The target is NADH dehydrogenase from Cyperoideae, possibly a single domain of it.

Target sequence: MAWRGNLSKGIKELRFLFCQTSPASSQTRDFVIKNYADLKTKNPKLPILIRECSGVEPQIWARYDMGVERCVRLDGLTAEQINAKLEEMAKAG

Starting nanobody, numbered sequentially along the chain: QVQLVQSGGGLVQAGGSLRLSCAASVRLGSIFFMGWYRQAPGKQRELVADIFDNGIINYADSGKGRFTISRDNAKNTVYLQMNRLKPEDTAVYYCHASVLSREGEEAWGQGTQVTVSS

This is the structural model for those sequences.
């Protein structure tokens, strides 16, 4: 994934929010389990935080320059679709 | 804030074994995953092994079959058993954890040198 090495060029902090037990978060948990090491290895200085938010639909937040933040909601998405959303967020910076 | 305290490491001859330990300041039940990365001089930090709260384990190919990650919930500690060590395993080894909480947090241990001599 060539775009993954460029995450930290635009994104200053990445946050995954989900409920650990909710079925709606299962695809997001699966994405994180399978992909976190690659993202961290390619962007070692990029904070990638995994947050538990009971009762909250799964979400990705990216913080960019000048305090700008963007949110993408992940409910109903497969792990592959979540990957595509992250790529879109990486290119938005 | 989570603290990770590493122990183990050191100098060993090729073919030998070492066991690394990483004790967490919080219960392992609040940790989404813990694992080990390593970094040789001039190289990118790379995954060695990690273990998730649901028991899933990932091993990097470089240590597969020689390294074993395990956890002891009672001691809040994760171990990396490294067998049949090679000079190529020489690196600083870092424990890493991701805490699944309202704030979210990741932490690195202080690092421990592993040196494998021929």

All structures and outcomes below are computed predictions rather than measurements, and real binding may differ.

## Round 1: F33W + S101I

F33W + S101I is expected to weaken the complex with the target. The binder's Phe33 in CDR1 gains a larger aromatic ring, and Ser101 in CDR3 becomes branched and hydrophobic. Neither the starting design nor the variant is placed reliably on the target, so contacts cannot explain the loss. The starting design remains the running best.

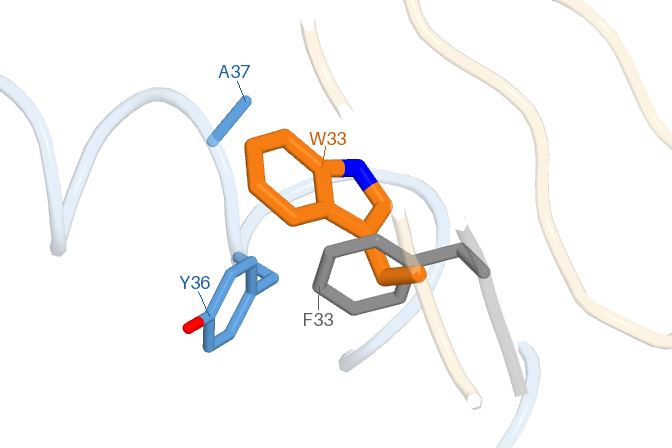
F33W near target Tyr36 and Ala37, with the old side chain gray, the new one orange and target residues blue. These views use one predicted model apiece and draw its polar contacts as dashes; a bond that most other predictions lack is treated as absent in the text.

## Round 2: D53V + E103P

For the D53V + E103P variant, predicted binding deteriorates. The changes remove negative charges from the binder's CDR2 and CDR3, and the proline also restricts the backbone. The binding mode stays uncertain, and neither change can be blamed individually. Both are dropped.

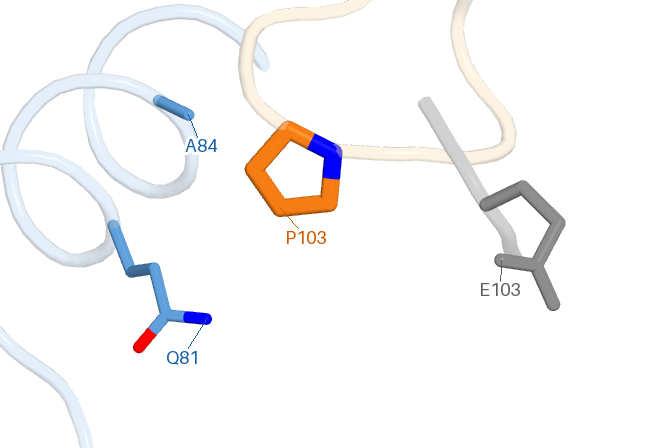
E103P with target Gln81 and Ala84, the old binder laid onto the new pose.

## Round 3: S98L

Comparing S98L with the running best, the predicted advantage in binding goes to the running best. A small hydroxyl side chain in the binder's CDR3 gives way to a larger hydrophobic one, with no dependable interface to show why this costs. Ser98 stays.

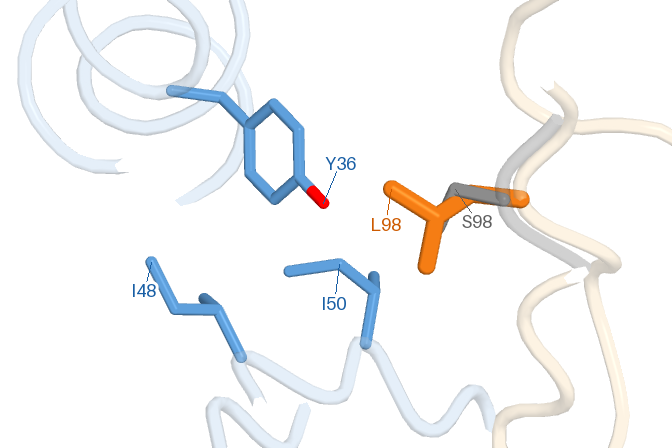
S98L with target Tyr36, Ile48 and Ile50.

## Round 4: E106P

For the E106P variant, computed affinity falls relative to the running best. Proline removes both a carboxylate and a backbone NH from the binder's CDR3. With the docking unresolved, it is unclear which matters, and the change is discarded.

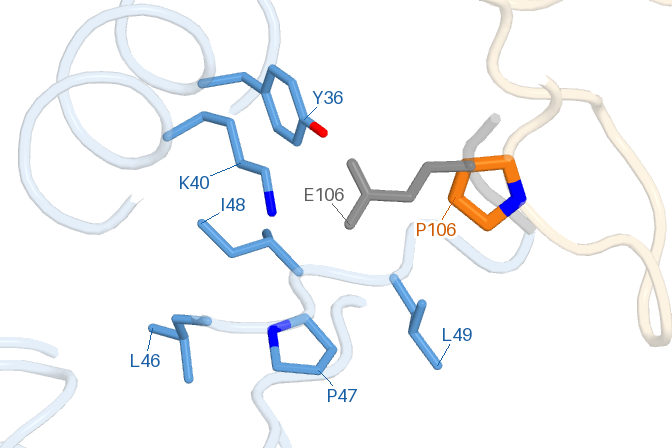
E106P with target Tyr36, Lys40 and the stretch from Leu46 to Leu49.

## Round 5: E106N

The E106N variant is predicted to bind the target less tightly than the running best. Asparagine keeps the position polar but is shorter and neutral. Both replacements of the binder's Glu106 lose its charge, which hints that the charge is useful, although no trustworthy contacts are available to confirm it. Glu106 is retained.

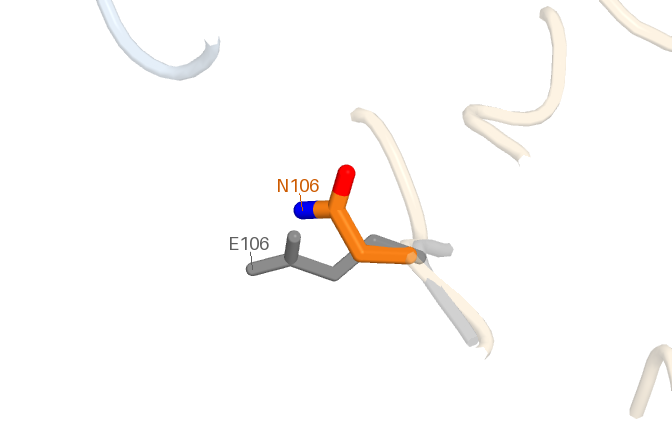
E106N, the old binder laid onto the new pose, with no target residue close enough to be drawn.

## Round 6: S101R

Given S101R, the expectation is diminished binding. The change puts a long, positively charged side chain beside the binder's Arg102 in CDR3. The nanobody still has no well-defined position on the target, leaving the cause open, and Ser101 stays.

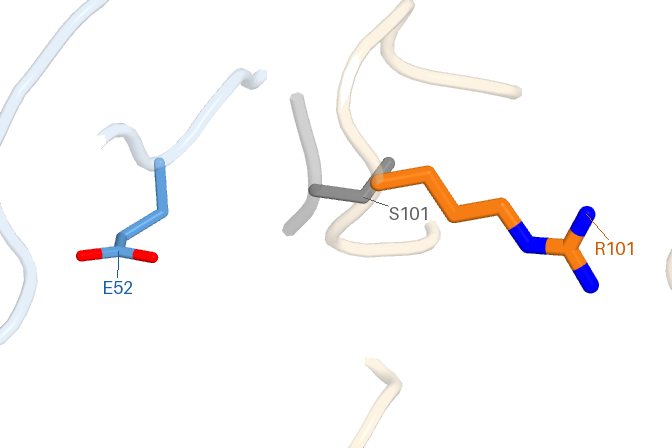
S101R with target Glu52.

## Round 7: F32L + S101A

F32L + S101A is expected to weaken the complex. The binder loses an aromatic ring in CDR1 and a hydroxyl in CDR3. The two effects cannot be separated, and the modelled complex is too uncertain to interpret. Neither change is kept.

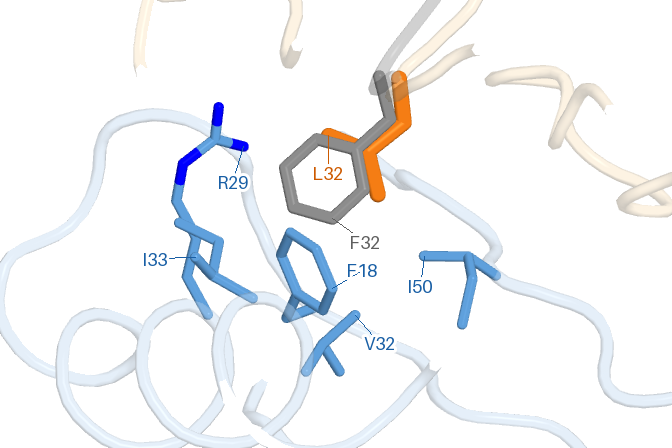
F32L with target Phe18, Arg29, Val32, Ile33 and Ile50.

## Round 8: S101E + E103Y

For the S101E + E103Y variant, predicted binding persists roughly unchanged. The pair effectively moves a negative charge two places along the binder's CDR3 and adds an aromatic ring. No clear binding mode emerges, so the starting design is still the running best.

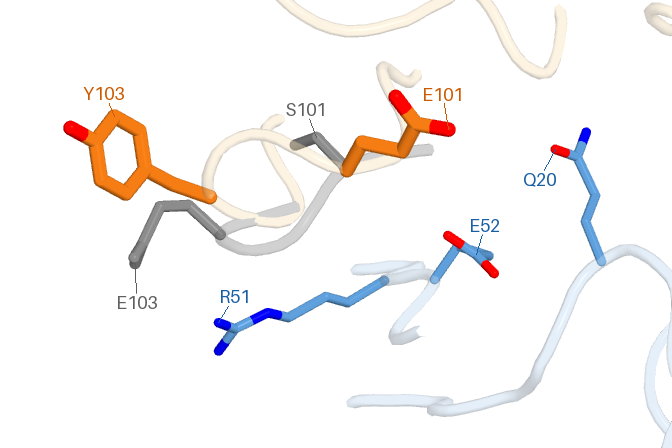
S101E + E103Y with target Gln20, Arg51 and Glu52.

## Round 9: R102P + E103D

Comparing R102P + E103D with the running best, the predicted advantage in binding goes to the variant. The nanobody now settles into a defined position. In CDR3, the backbone of Pro102 forms a hydrogen bond with target Arg51, on a strand, while Asp103 only grazes target Leu49 and Arg51.

Proline may stiffen the loop in a shape suited to this strand, and removing the binder's arginine may relieve repulsion from Arg51. The shorter acid could also contribute, and neither change is tested alone. Both are carried forward in the new running best.

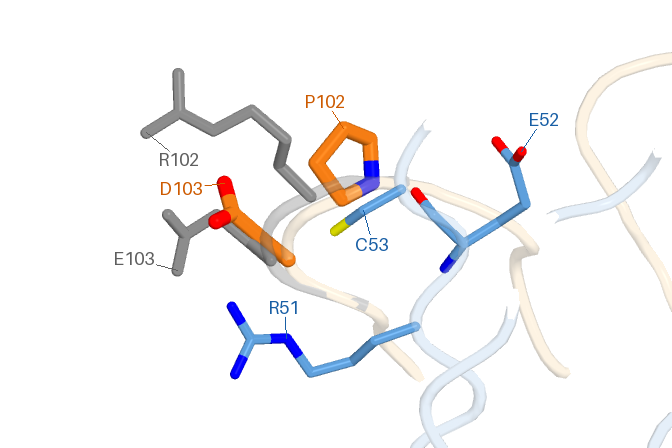
R102P + E103D with target Arg51, Glu52 and Cys53.

## Round 10: F32L

For the F32L variant, computed affinity falls sharply relative to the running best. The binder's Phe32 in CDR1 rests against Val32 and Ile33 on a target helix; with leucine, the whole binding mode becomes uncertain. Leucine is also hydrophobic, so this patch seems to need the size or flat shape of the ring. The result agrees with round 7 and here isolates the change. Phe32 stays.

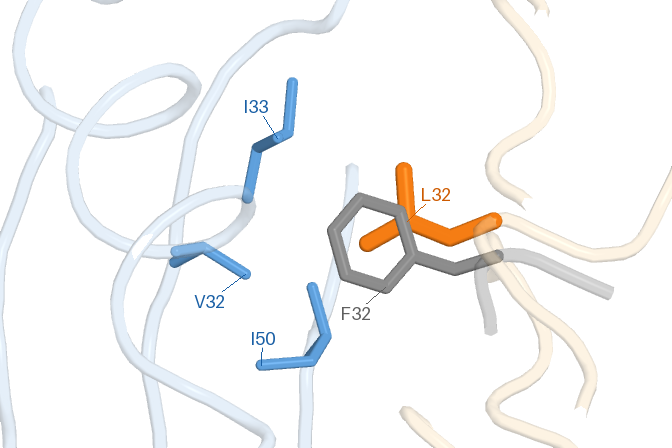
F32L with target Val32, Ile33 and Ile50.

## Round 11: N54S

The N54S variant is predicted to bind far less tightly than the running best. The binder's Asn54 in CDR2 makes only glancing contact with target Ile33, yet with serine the nanobody can no longer be placed reliably. So marginal a contact does not explain so large a loss, and an effect on the shape of CDR2 is one possibility. The change is dropped.

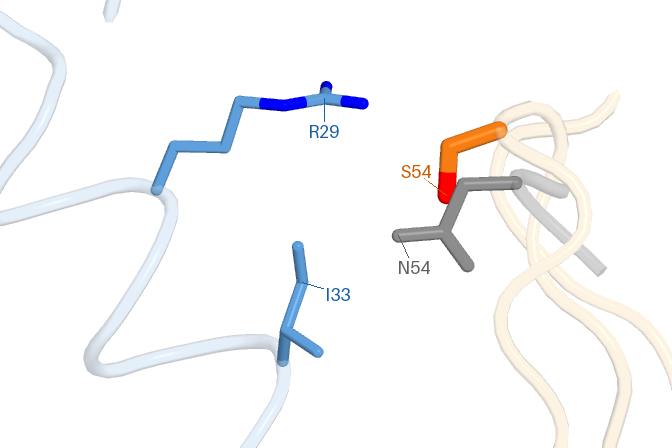
N54S with target Arg29 and Ile33.

## Round 12: E106F

Given E106F, the expectation is greatly diminished binding. In the running best, the binder's Glu106 forms a salt bridge with target Lys40 and hydrogen bonds with target Tyr36 and the backbone of Ile48, and it also lies against target Pro47. It thus engages the helix and the start of the strand together.

Phenylalanine offers neither charge nor side-chain hydrogen bonds, and the defined binding mode disappears. With the earlier losses for proline and asparagine, this suggests that the site favors a carboxylate with glutamate's reach. Glu106 is retained.

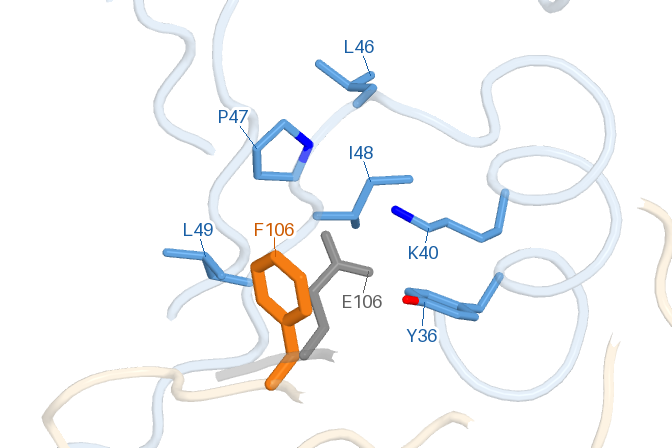
E106F with target Tyr36, Lys40, Pro47 and Ile48.

## Round 13: F52R

F52R is expected to strengthen the complex substantially. The binder's Phe52 in CDR2 simply packs against Ile33 on the target helix. Arg52 preserves that packing and adds a hydrogen bond to the backbone of the same residue.

The gain plausibly reflects the two parts of arginine: its aliphatic stem can cover a hydrophobic side chain while its guanidinium group donates to a backbone carbonyl, which a phenyl ring cannot do. F52R joins R102P + E103D in the running best.

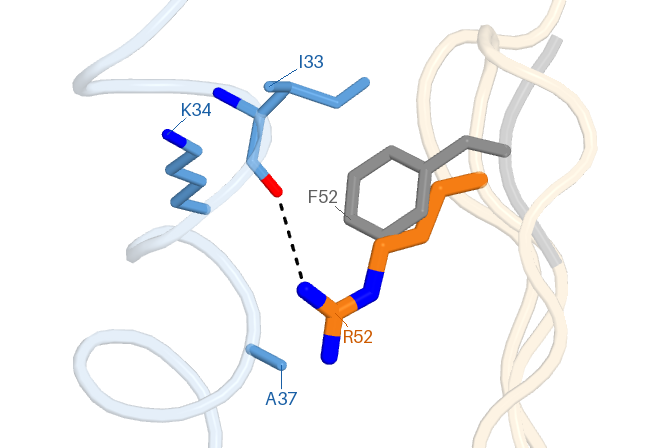
F52R with target Ile33, Lys34 and Ala37.

## Round 14: S98V

For the S98V variant, predicted binding deteriorates. The binder's Ser98 in CDR3 sits against target Tyr36, and valine keeps that contact while also reaching target Ile50. Elsewhere, the binder's Phe32 picks up target Phe18, its framework Tyr37 picks up target Lys40, and its Phe33 trades target Ala37 for Ile33.

The added packing brings no benefit, and the contacts alone do not show why. Since leucine also fares worse here, the position may prefer a small or polar residue, with extra bulk nudging its neighbors out of place. Ser98 stays.

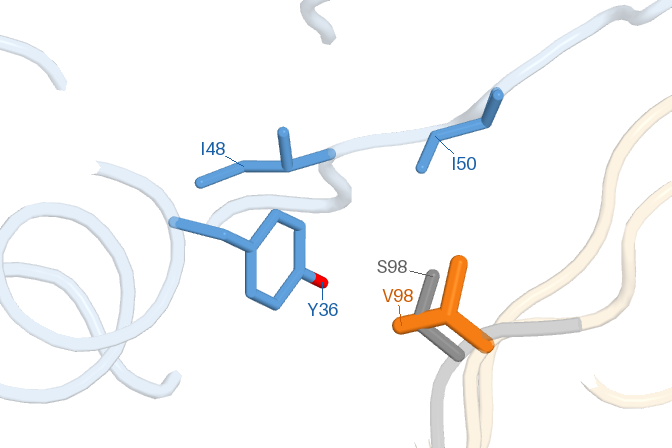
S98V with target Tyr36, Ile48 and Ile50.

## Round 15: G104M

Comparing G104M with the running best, the predicted advantage in binding goes to the running best by a wide margin. The binder's Gly104 in CDR3 lightly brushes the target strand at Leu49, Ile50 and Arg51. Met104 makes a backbone hydrogen bond with Arg51, but the rest of the interface shifts.

The binder's Phe32 loses target Val32, its Leu100 loses target Phe18, and its Phe33 moves from target Ala37 to Ile50. Like charges also approach each other, with binder Asp53 near target Glu52 and binder Glu105 near target Glu13. Glycine probably allows a close fit to the strand that a long side chain disrupts, and the lost packing and added repulsion would outweigh the new bond. Gly104 is retained.

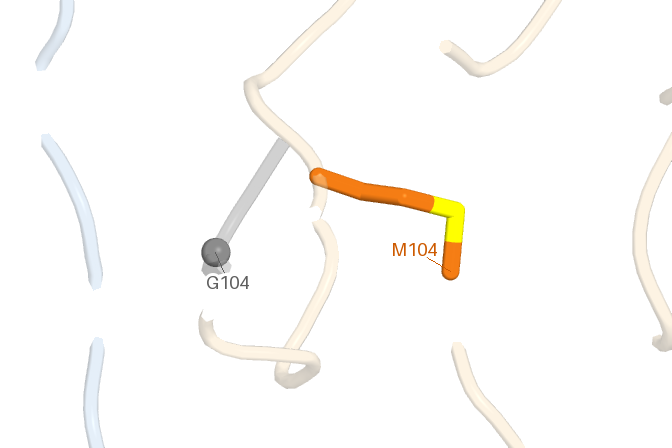
G104M, the old binder laid onto the new pose, with no target residue close enough to be drawn.

## Round 16: N54G

For the N54G variant, computed affinity rises relative to the running best. The binder's Asn54 now packs against target Ile33, whereas Gly54 has no persistent contact with the target. Away from CDR2, the binder's framework Tyr37 gains a hydrogen bond to Thr41 on the target helix.

The benefit therefore appears indirect. Small size alone is an unlikely explanation, because serine fares much worse in round 11, although that test precedes F52R. Glycine, and to a lesser degree asparagine, tolerates backbone angles unfavorable to serine, so it may ease the CDR2 turn and let the nanobody seat better. N54G is kept.

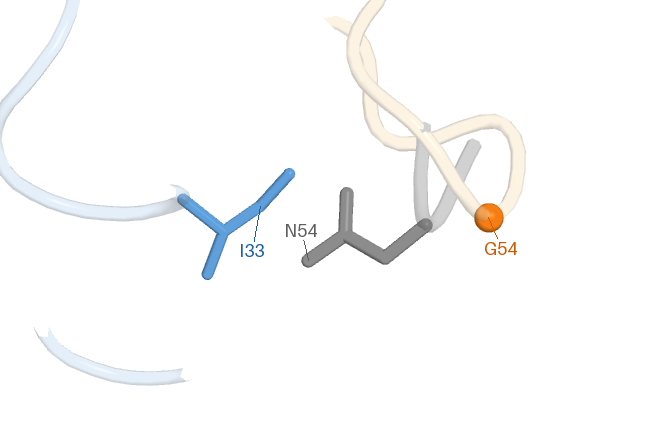
N54G with target Ile33.

## The final design

The best design overall carries F52R + N54G + R102P + E103D. It is predicted to bind far better than the starting nanobody, with a confidently modelled interface.

Final sequence: QVQLVQSGGGLVQAGGSLRLSCAASVRLGSIFFMGWYRQAPGKQRELVADIRDGGIINYADSGKGRFTISRDNAKNTVYLQMNRLKPEDTAVYYCHASVLSPDGEEAWGQGTQVTVSS

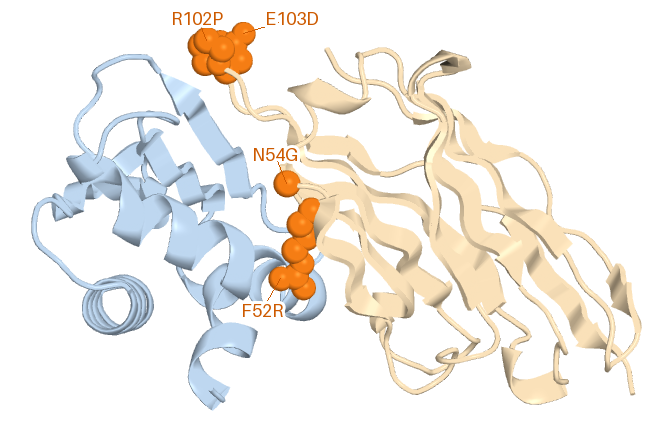
The whole final complex, with the target pale blue, the binder pale orange and side chains that differ from the start as orange spheres.

## What the predictions favor

The predictions favor a binder that spans the target helix from Val32 to Thr41 and the strand from Ile48 to Cys53. An aromatic ring at binder position 32 covers the hydrophobic patch of target Val32, Ile33, Tyr36 and Ile50, and binder Phe33 adds packing on Tyr36 and Ala37. Position 52 does best with arginine, which both packs on target Ile33 and bonds to its backbone. Position 106 favors glutamate, which engages target Tyr36, Lys40 and the Ile48 backbone.

Along the strand, backbone fit appears central. Binder Ser101 pairs backbone to backbone with target Glu52, and the backbone of Pro102, introduced together with Asp103, bonds to target Arg51. Binder Leu100 packs on target Phe18 and Glu52, and binder Asp53 bonds to target Gln20. Further support comes from residues never varied: binder His96 bonds to target Tyr36, framework Tyr37 bonds to target Thr41, and framework Trp108 lies against target Lys40 and Pro44, bonding to the latter's backbone.

Small residues are favored at three binder positions, with serine at 98 and glycine at 54 and 104. The predictions argue against leucine at 32, serine at 54, larger hydrophobic residues at 98 or 104, arginine at 101, removal of the carboxylate at 106, and shifts that bring the binder's acidic side chains close to target Glu13 or Glu52.